The target was a Rieske domain-containing protein from Ignavibacteriota.

Target sequence: MKLCRDELLKENEGKRFLIDDIEVALFKVGGEIYALGNICPHQHSALIYEGFIEEGCVICPLHGWKFQLKDGIMPSGNRGLASYQVKVADGDVYVKILKKEMNW

Starting antibody Fv, with heavy (HC) and light (LC) chains each numbered sequentially: VH: QVQLQQSGAELVRAGSSVKMSCKASGYTFTKHAINWVKQRPGQGLEWIGYIFVGAEYTSYNEKFKGKTTLTVDRSSSTAYMQLRSLTSEDAAVYFCARQNVNLEEGRQSFFGSWGQGTTLTVSS VL: DIQMTQTTSSLSASLGDRVTISCRASQDIDNYVNWYQQKPDGTVKLLIYYASKLYSGVPSRFSGSGSGTDYSLTISNLEHEDIATYFCQQIDDEPTTFGGGTKLEIK

Predicted structure:
Amino acid sequence: MKLCRDELLKENEGKRFLIDDIEVALFKVGGEIYALGNICPHQHSALIYEGFIEEGCVICPLHGWKFQLKDGIMPSGNRGLASYQVKVADGDVYVKILKKEMNW
Amino acid sequence: QVQLQQSGAELVRAGSSVKMSCKASGYTFTKHAINWVKQRPGQGLEWIGYIFVGAEYTSYNEKFKGKTTLTVDRSSSTAYMQLRSLTSEDAAVYFCARQNVNLEEGRQSFFGSWGQGTTLTVSS
Amino acid sequence: DIQMTQTTSSLSASLGDRVTISCRASQDIDNYVNWYQQKPDGTVKLLIYYASKLYSGVPSRFSGSGSGTDYSLTISNLEHEDIATYFCQQIDDEPTTFGGGTKLEIK
Repeated sequence: MKLCRDELLKENEGKRFLIDDIEVALFKVGGEIYALGNICPHQHSALIYEGFIEEGCVICPLHGWKFQLKDGIMPSGNRGLASYQVKVADGDVYVKILKKEMNW
Repeated sequence: QVQLQQSGAELVRAGSSVKMSCKASGYTFTKHAINWVKQRPGQGLEWIGYIFVGAEYTSYNEKFKGKTTLTVDRSSSTAYMQLRSLTSEDAAVYFCARQNVNLEEGRQSFFGSWGQGTTLTVSS
Repeated sequence: DIQMTQTTSSLSASLGDRVTISCRASQDIDNYVNWYQQKPDGTVKLLIYYASKLYSGVPSRFSGSGSGTDYSLTISNLEHEDIATYFCQQIDDEPTTFGGGTKLEIK
């Protein structure tokens, strides 16, 4: 799904998108674009897009929970944020939203 | 230097509403939450809620839902708290406080700067 | 809601003393405890965060310790300026809650 122009994204800033009721936070860091879930698992605030960027991670601005940009995982290895595939084509940013497969 | 300057003391009739302010300076107003805390005479501190300024995202202590509304004016760097349907139980000192996060270690948060407090008196 | 209990509501000590103020949480709060000082004029300042970390500009005679449900604030070499009420706060879960406070007086 196309979300925005690449040039709309500023370095080290997040943008919030709502895609079929899924809260997505989009970041540009070091020229790379990352897409993460926007809801912090701590107290379920929709504020990850307002997070601080430090050393390849985004930090929730309320209580400081820290998530890796590349995969959404907390450095401790615990469950973190959803991470979505990103594609940039002709200056447009696309994000792929996949439903989880059910495992039996 | 971070400062939170609160509005002056209020004397208000029971049943009416009041709106008090918290003017922030010395930091990026939109990057932090402003918390509000109630202190009744002879009692401890009670958290009311916060507003994260940049997103205007609010969370309230359930006890204060329906009693309070938190808002901000970004152009004046001012946070507001409105209390409605005032009773004698609302007479207290009310503080605003800026919520901080420790970026170096993460998962550490605290109220690093406090306003001086606004005293609310409720008359019958 | 997580209850924070400071069983000692007031405390008298002499200049130069070492005092310890206790705070107990109703459940494990994983060191998400902050300590605040409220001066007699009503001014509130942060002293300690994350159970034991000294906030910038706070004198090193203040220290925090504890884990799990039991936490404490220690003040060494008491000075006149330490006359205040001290509050603990848990910030592990919403609503964030405070202890009832411990009033320190210098005799």

All structures and binding outcomes described here were computational predictions, not measurements.

## Round 1

LC Y32L replaced a CDR-L1 tyrosine that grazed target Trp65. Relative to the starting baseline, the predicted interaction was neither stronger nor weaker. The leucine made no lasting contact, while HC Ser109 lost its hydrogen bond to the target Leu62 backbone and LC Ile91 its packing on target His63. These contacts appeared dispensable, but the mutation was not retained.

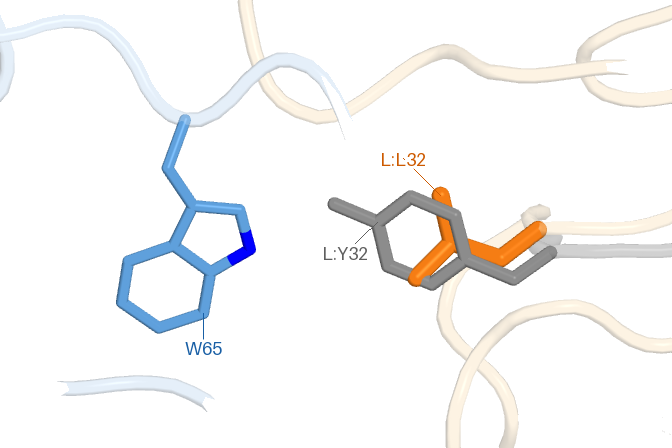
LC Y32L near target Trp65, with the old side chain gray, the new one orange and target residues blue. Only one of the repeated predictions is pictured each time, with dashes for its possible hydrogen bonds; the discussion ignores those that don't recur across predictions.

## Round 2

HC Y50F and LC I91K altered residues that rested against target Leu62 and His63, respectively. The variant was predicted to bind worse. It could not be docked reliably, leaving open whether the missing hydroxyl or the charge introduced at a hydrophobic contact was responsible.

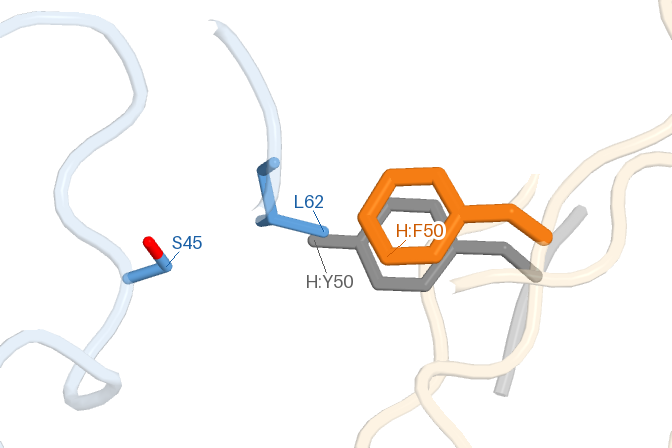
HC Y50F with target Ser45 and Leu62.

## Round 3

LC D93H changed a CDR-L3 aspartate in marginal contact with target Gln43. It seemed to enhance predicted affinity and entered the baseline. The histidine remained peripheral, but LC Tyr32 gained a hydrogen bond to target Trp65 and LC Asp92 another to target His42, while LC Glu94 stopped packing on Gln43. The benefit was therefore probably indirect.

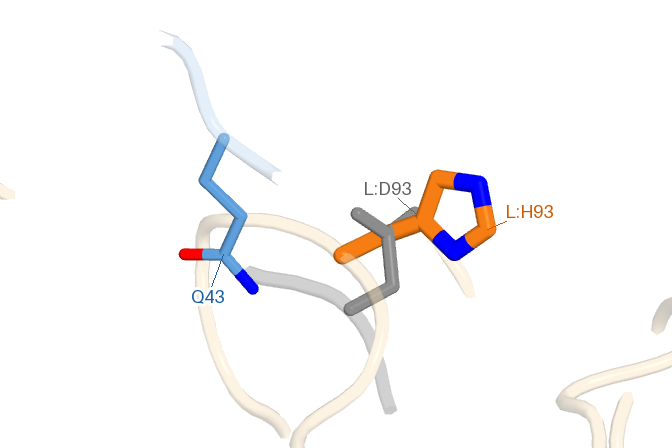
LC D93H beside target Gln43.

## Round 4

HC F52Y was combined with LC D92Y, E94S and T96N. HC Phe52 packed against target Leu47, Glu50 and Pro61, and LC Asp92 hydrogen-bonded to target His42 and Gln43. LC Glu94 brushed Gln43, and LC Thr96 had no stable contact. Grafting these mutations onto the baseline loosened its modelled grip. HC Tyr52 preserved the packing and LC Asn96 bonded to Gln43, but LC Tyr92 kept only a backbone bond to His42, a possible contributor to the decline.

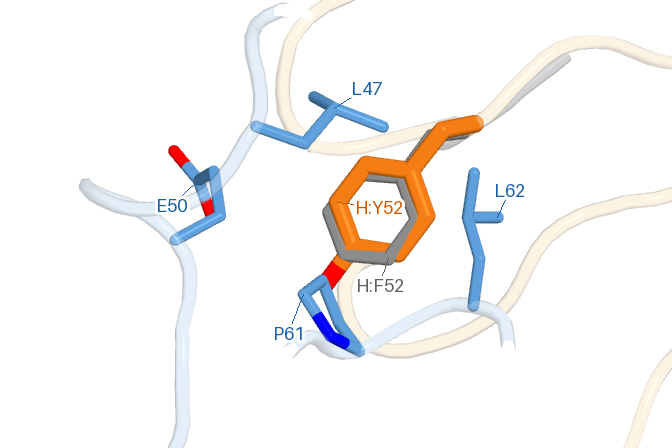
HC F52Y with target Leu47, Glu50, Pro61 and Leu62.

## Round 5

HC R107L and LC H93S were paired. HC Arg107, in CDR-H3, formed a backbone-to-backbone hydrogen bond with target Gly64 and lay against target Trp65; LC His93 skimmed target Gln43. The predicted interaction was weaker than the baseline's. Both replacements kept those contacts, but LC Asp92 lost the bond to target His42 gained in round 3, which may have mattered.

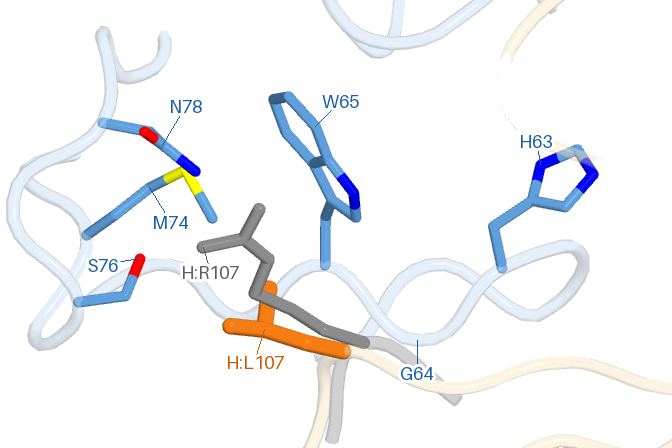
HC R107L with target Gly64, Trp65 and Met74.

## Round 6

HC F52L replaced the ring covering target Leu47, Glu50 and Pro61, and LC E94T a glutamate at the fringe of target Gln43. The variant was predicted to bind far worse, and its placement was uncertain. Leucine may have been a poor substitute for a flat aromatic surface, although this pair alone could not establish that.

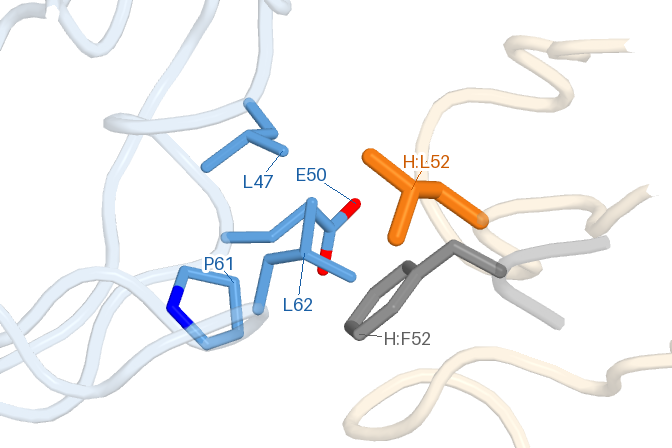
HC F52L with target Leu47, Glu50 and Pro61.

## Round 7

HC G106N was combined with LC E94T, at residues that only grazed target Gly64 and Gln43, respectively. The pair seemed to leave predicted affinity intact and was not adopted. HC Asn106 packed on target Trp65 and Lys66 and hydrogen-bonded to Ser76 and the Lys66 backbone, while HC Arg107 reached target Met74. These additions brought no evident gain. LC Thr94 stayed peripheral, and its tolerance here implicated F52L in round 6.

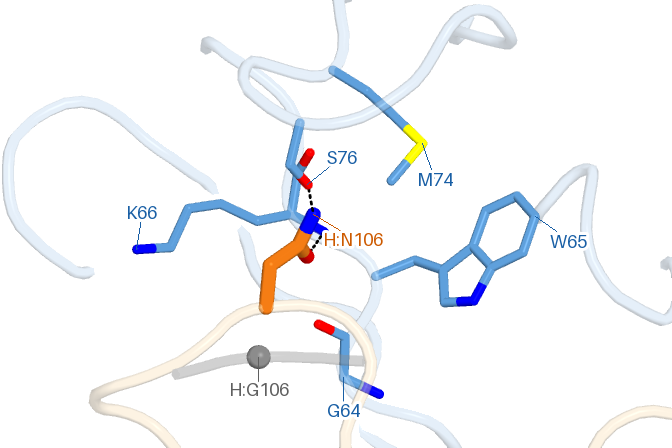
HC G106N with target Trp65, Lys66 and Ser76.

## Round 8

HC G106Q and R107K accompanied LC I91L and E94N. HC Gly106 brushed target Gly64, while HC Arg107 bonded to its backbone and packed on target Trp65. LC Ile91 rested on target His63 and made a backbone bond to target Gln43, which LC Glu94 grazed. Grafting on all four improved the modelled grip, and they joined the baseline.

HC Gln106 packed on target Lys66, and HC Lys107 added target Met74 to the arginine's contacts. LC Leu91 kept only the His63 packing, LC Asn94 remained marginal, and HC Gln108 lost a backbone bond to His63. Broader CDR-H3 packing may have outweighed the losses, but no mutation could be credited individually.

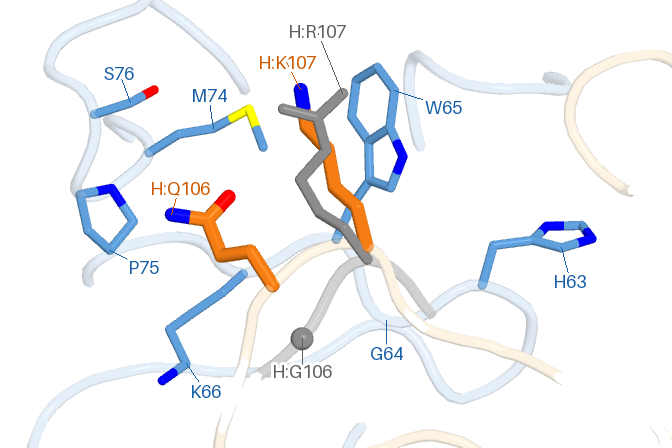
HC R107K and G106Q with target Gly64, Trp65, Lys66 and Met74.

## Round 9

HC F52Y, V101P and Q106G were combined with LC D92Y. On the target, the original residues respectively contacted the Leu47 patch; Pro61, Leu62 and Gly64; Lys66; and His42 and Gln43. The predicted interaction was far weaker than the baseline's, with no dependable pose. Proline may have distorted CDR-H3, but all three contacting loops had changed at once.

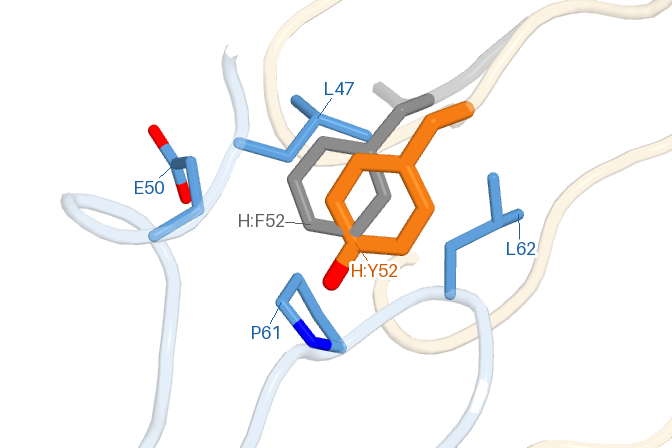
HC F52Y with target Leu47, Glu50 and Pro61.

## Round 10

HC A33W, Y50L and E105Y were introduced with LC Y32I. HC Ala33 grazed target Leu62, HC Tyr50 packed against it, HC Glu105 had no persistent contact, and LC Tyr32 hydrogen-bonded to target Trp65. The variant was predicted to bind much worse and could not be placed with confidence. A bulky tryptophan and a lost aromatic ring may have spoiled the fit around Leu62.

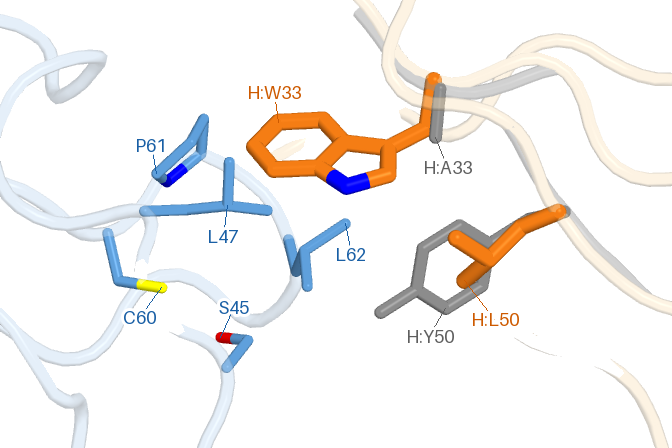
HC A33W and Y50L, laid onto the earlier design's pose, with target Pro61 and Leu62.

## Round 11

HC F52Y alone added a hydroxyl to the ring lying against target Leu47, Glu50 and Pro61. It seemed to diminish predicted affinity. The tyrosine kept those contacts, but HC Ala55 ceased packing on Glu50. The hydroxyl was perhaps awkward to accommodate on this largely nonpolar patch, and may have contributed in rounds 4 and 9.

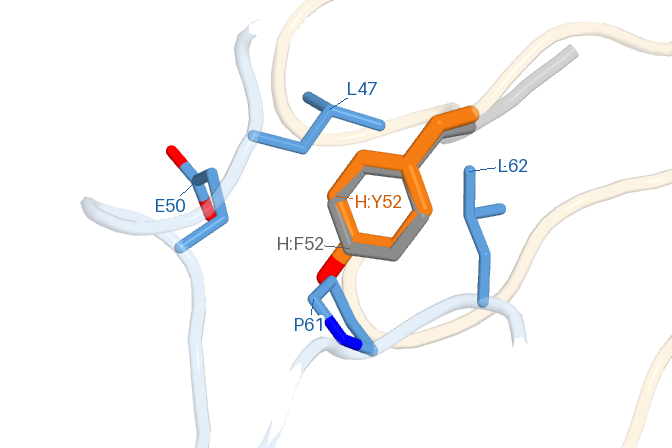
HC F52Y with target Leu47, Glu50, Pro61 and Leu62.

## Round 12

HC F52Y, at the same patch, was paired with HC K107Q, whose lysine bonded to the target Gly64 backbone and packed on Trp65 and Met74. The pair loosened the baseline's modelled grip. Both positions kept their contacts. Because F52Y was unfavorable alone, the result did not show that HC position 107 needed a positive charge.

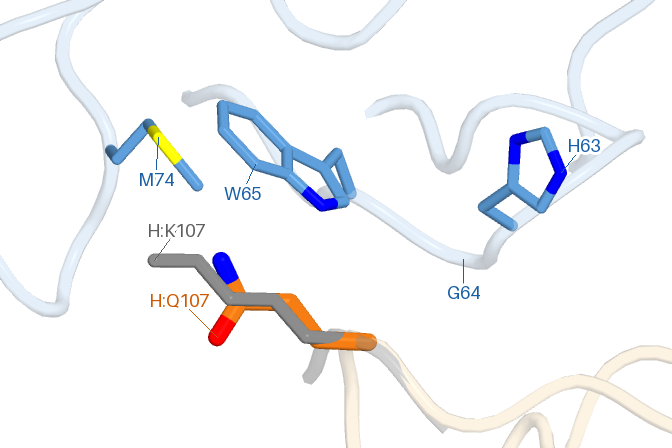
HC K107Q with target Gly64, Trp65 and Met74.

## Round 13

HC G54S changed a glycine at the edge of target Glu50, and LC Y32R the tyrosine bonded to target Trp65. The predicted interaction was about as strong as that of the baseline, which was kept. HC Ser54 hydrogen-bonded to Glu50, but LC Arg32 found no steady partner. HC Ala55 also lost its Glu50 packing and HC Gln99 a bond to target His63, so gains and losses may have cancelled.

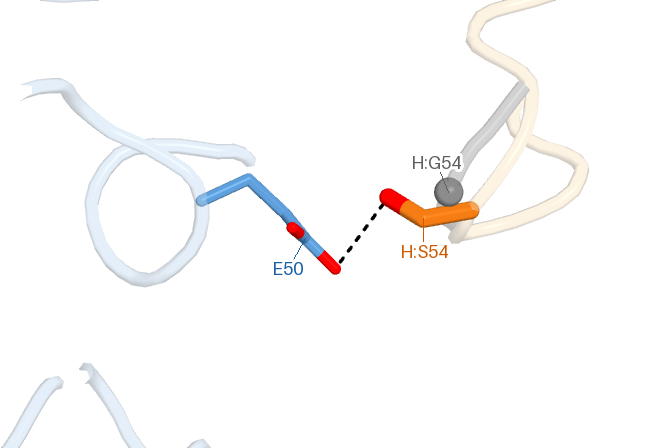
HC G54S beside target Glu50.

## Round 14

HC N100Q replaced an asparagine that skimmed target Leu62, and LC L91P a leucine packed on target His63. The variant was predicted to bind better and became the baseline. HC Gln100 made no stable contact, and LC Pro91 only brushed His63. HC Lys31 gained a hydrogen bond to the target Glu50 backbone, and HC Gln99 took over packing on Leu62 from HC Val101. The HC Ala55 packing on Glu50 and the Gln99 bond to His63 were lost. Direct contacts did not explain the gain, which may have reflected altered loop conformations.

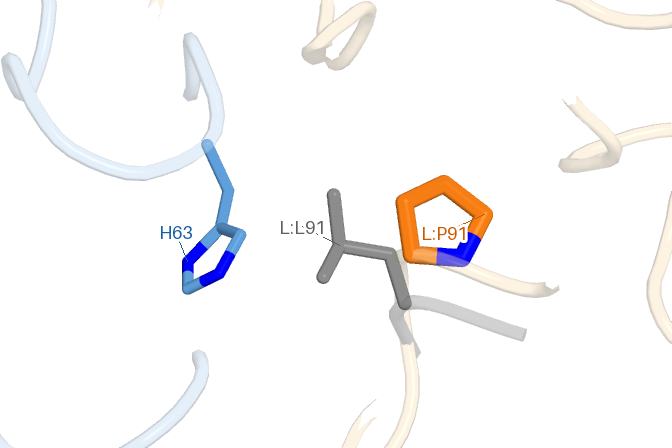
LC L91P beside target His63.

## Round 15

HC F52G removed the side chain covering target Leu47, Glu50 and Pro61. It seemed to diminish predicted affinity sharply, and no reliable pose emerged. As a lone mutation, it suggested that this ring anchored CDR-H2.

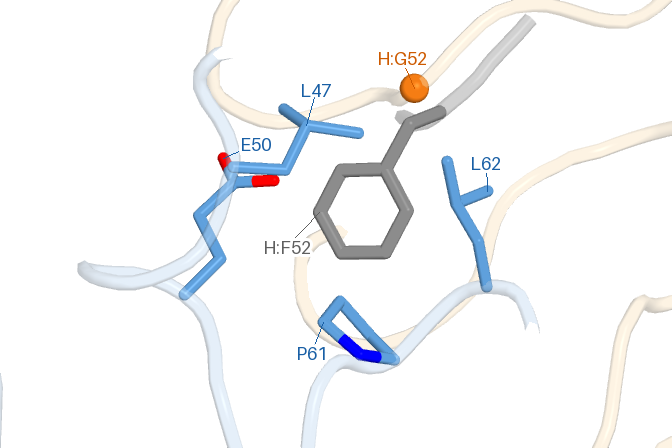
HC F52G with target Leu47, Glu50 and Pro61.

## Round 16

HC T30P, Y50D, Y57K and Q99T were combined. Thr30 grazed target Glu50, Tyr57 lay on target Ser45 and Leu47, and Tyr50 and Gln99 packed on target Leu62, with Gln99 also bonding to its backbone. The set greatly loosened the modelled grip. Pro30 and Asp50 had no lasting contacts, Lys57 kept only Leu47, and Thr99 lost the hydrogen bond. HC Leu103 left target Ile59, although HC Lys31 and Val101 gained contacts with target Gly51 and Pro61, respectively. Charged side chains probably suited the leucine-lined surface poorly.

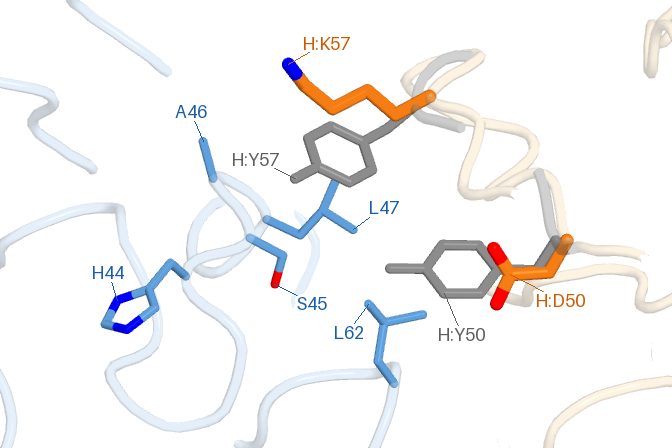
HC Y57K and Y50D with target Ser45, Leu47 and Leu62.

## Round 17

HC F52Y, Q106G and K107Q were combined with LC D92Y. HC Phe52 covered the target Leu47 patch, HC Gln106 and Lys107 engaged target Gly64, Trp65, Lys66 and Met74 between them, and LC Asp92 bonded to target His42 and Gln43. The predicted interaction was far weaker than the baseline's, and the pose was unresolved. Losing the glutamine and aspartate side chains may have compounded the cost of F52Y.

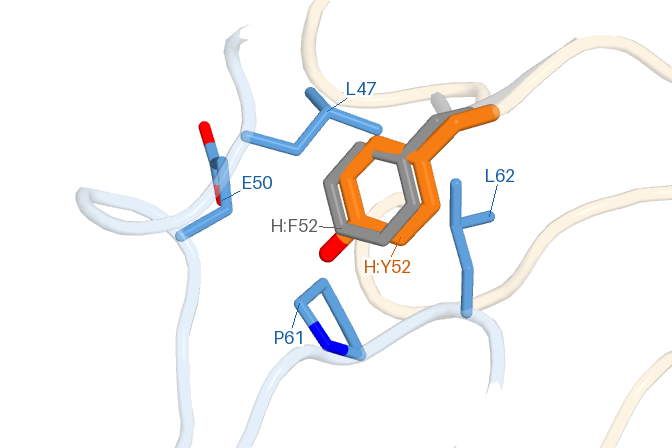
HC F52Y with target Leu47, Glu50 and Pro61.

## Round 18

HC A55E, Y57F, L103I and E104N were introduced together. On the target, Ala55 skimmed Leu47, Tyr49 and Glu50; Tyr57 packed on Ser45 and Leu47; Leu103 packed on Phe52, Glu54 and Ile59; and Glu104 grazed Lys66. The variant was predicted to bind far worse.

HC Glu55 formed a salt bridge with target Arg16, packed on Leu47 and Tyr49 and hydrogen-bonded to Tyr49, but sat near the like-charged Glu50. HC Phe57 lost Leu47, and HC Ile103 lost Ile59 while making a backbone bond to Lys66. HC Asn104 stayed marginal, and HC Phe52 gained target Leu62. Repulsion and lost hydrophobic packing plausibly outweighed the additions.

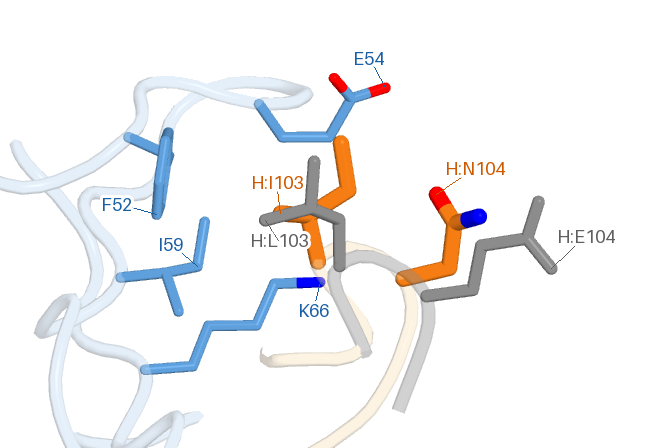
HC L103I and E104N with target Phe52, Glu54, Ile59 and Lys66.

## Final design and target preferences

The round 14 design was the best overall, with a confidently modelled interface and far better predicted binding than the start. It carried HC N100Q, G106Q and R107K and LC I91P, D93H and E94N.

Final sequence: VH: QVQLQQSGAELVRAGSSVKMSCKASGYTFTKHAINWVKQRPGQGLEWIGYIFVGAEYTSYNEKFKGKTTLTVDRSSSTAYMQLRSLTSEDAAVYFCARQQVNLEEQKQSFFGSWGQGTTLTVSS VL: DIQMTQTTSSLSASLGDRVTISCRASQDIDNYVNWYQQKPDGTVKLLIYYASKLYSGVPSRFSGSGSGTDYSLTISNLEHEDIATYFCQQPDHNPTTFGGGTKLEIK

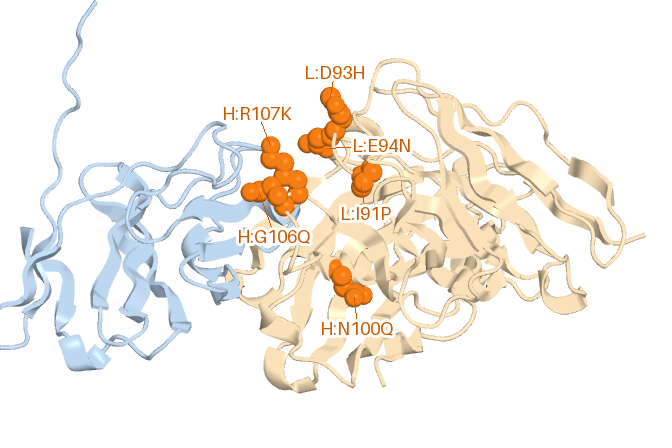
The final complex, with the target pale blue, the binder pale orange and side chains differing from the start as orange spheres.

The predictions most clearly favored phenylalanine at HC 52 against target Leu47, Glu50 and Pro61; tyrosine, glycine and probably leucine were inferior. Less directly, they supported HC Tyr50 and Gln99 on target Leu62, HC Tyr57 on Ser45 and Leu47, and hydrophobic HC Val101 and Leu103 near target Phe52. Long polar side chains at HC 106 and 107 suited target Trp65, Lys66 and Met74, alongside a backbone bond to Gly64. In CDR-L3, the favored arrangement had Asp92 hydrogen-bonding to target His42 and Gln43, flanked by Pro91 and His93, while LC positions 32 and 94 appeared more permissive.

The predictions disfavored combinations that put charge or tryptophan bulk beside target Leu62, an acid beside target Glu50, or tyrosine at LC 92. New hydrogen bonds did not reliably improve predicted binding, and every accepted change left the aromatic residues of CDR-H2 in place.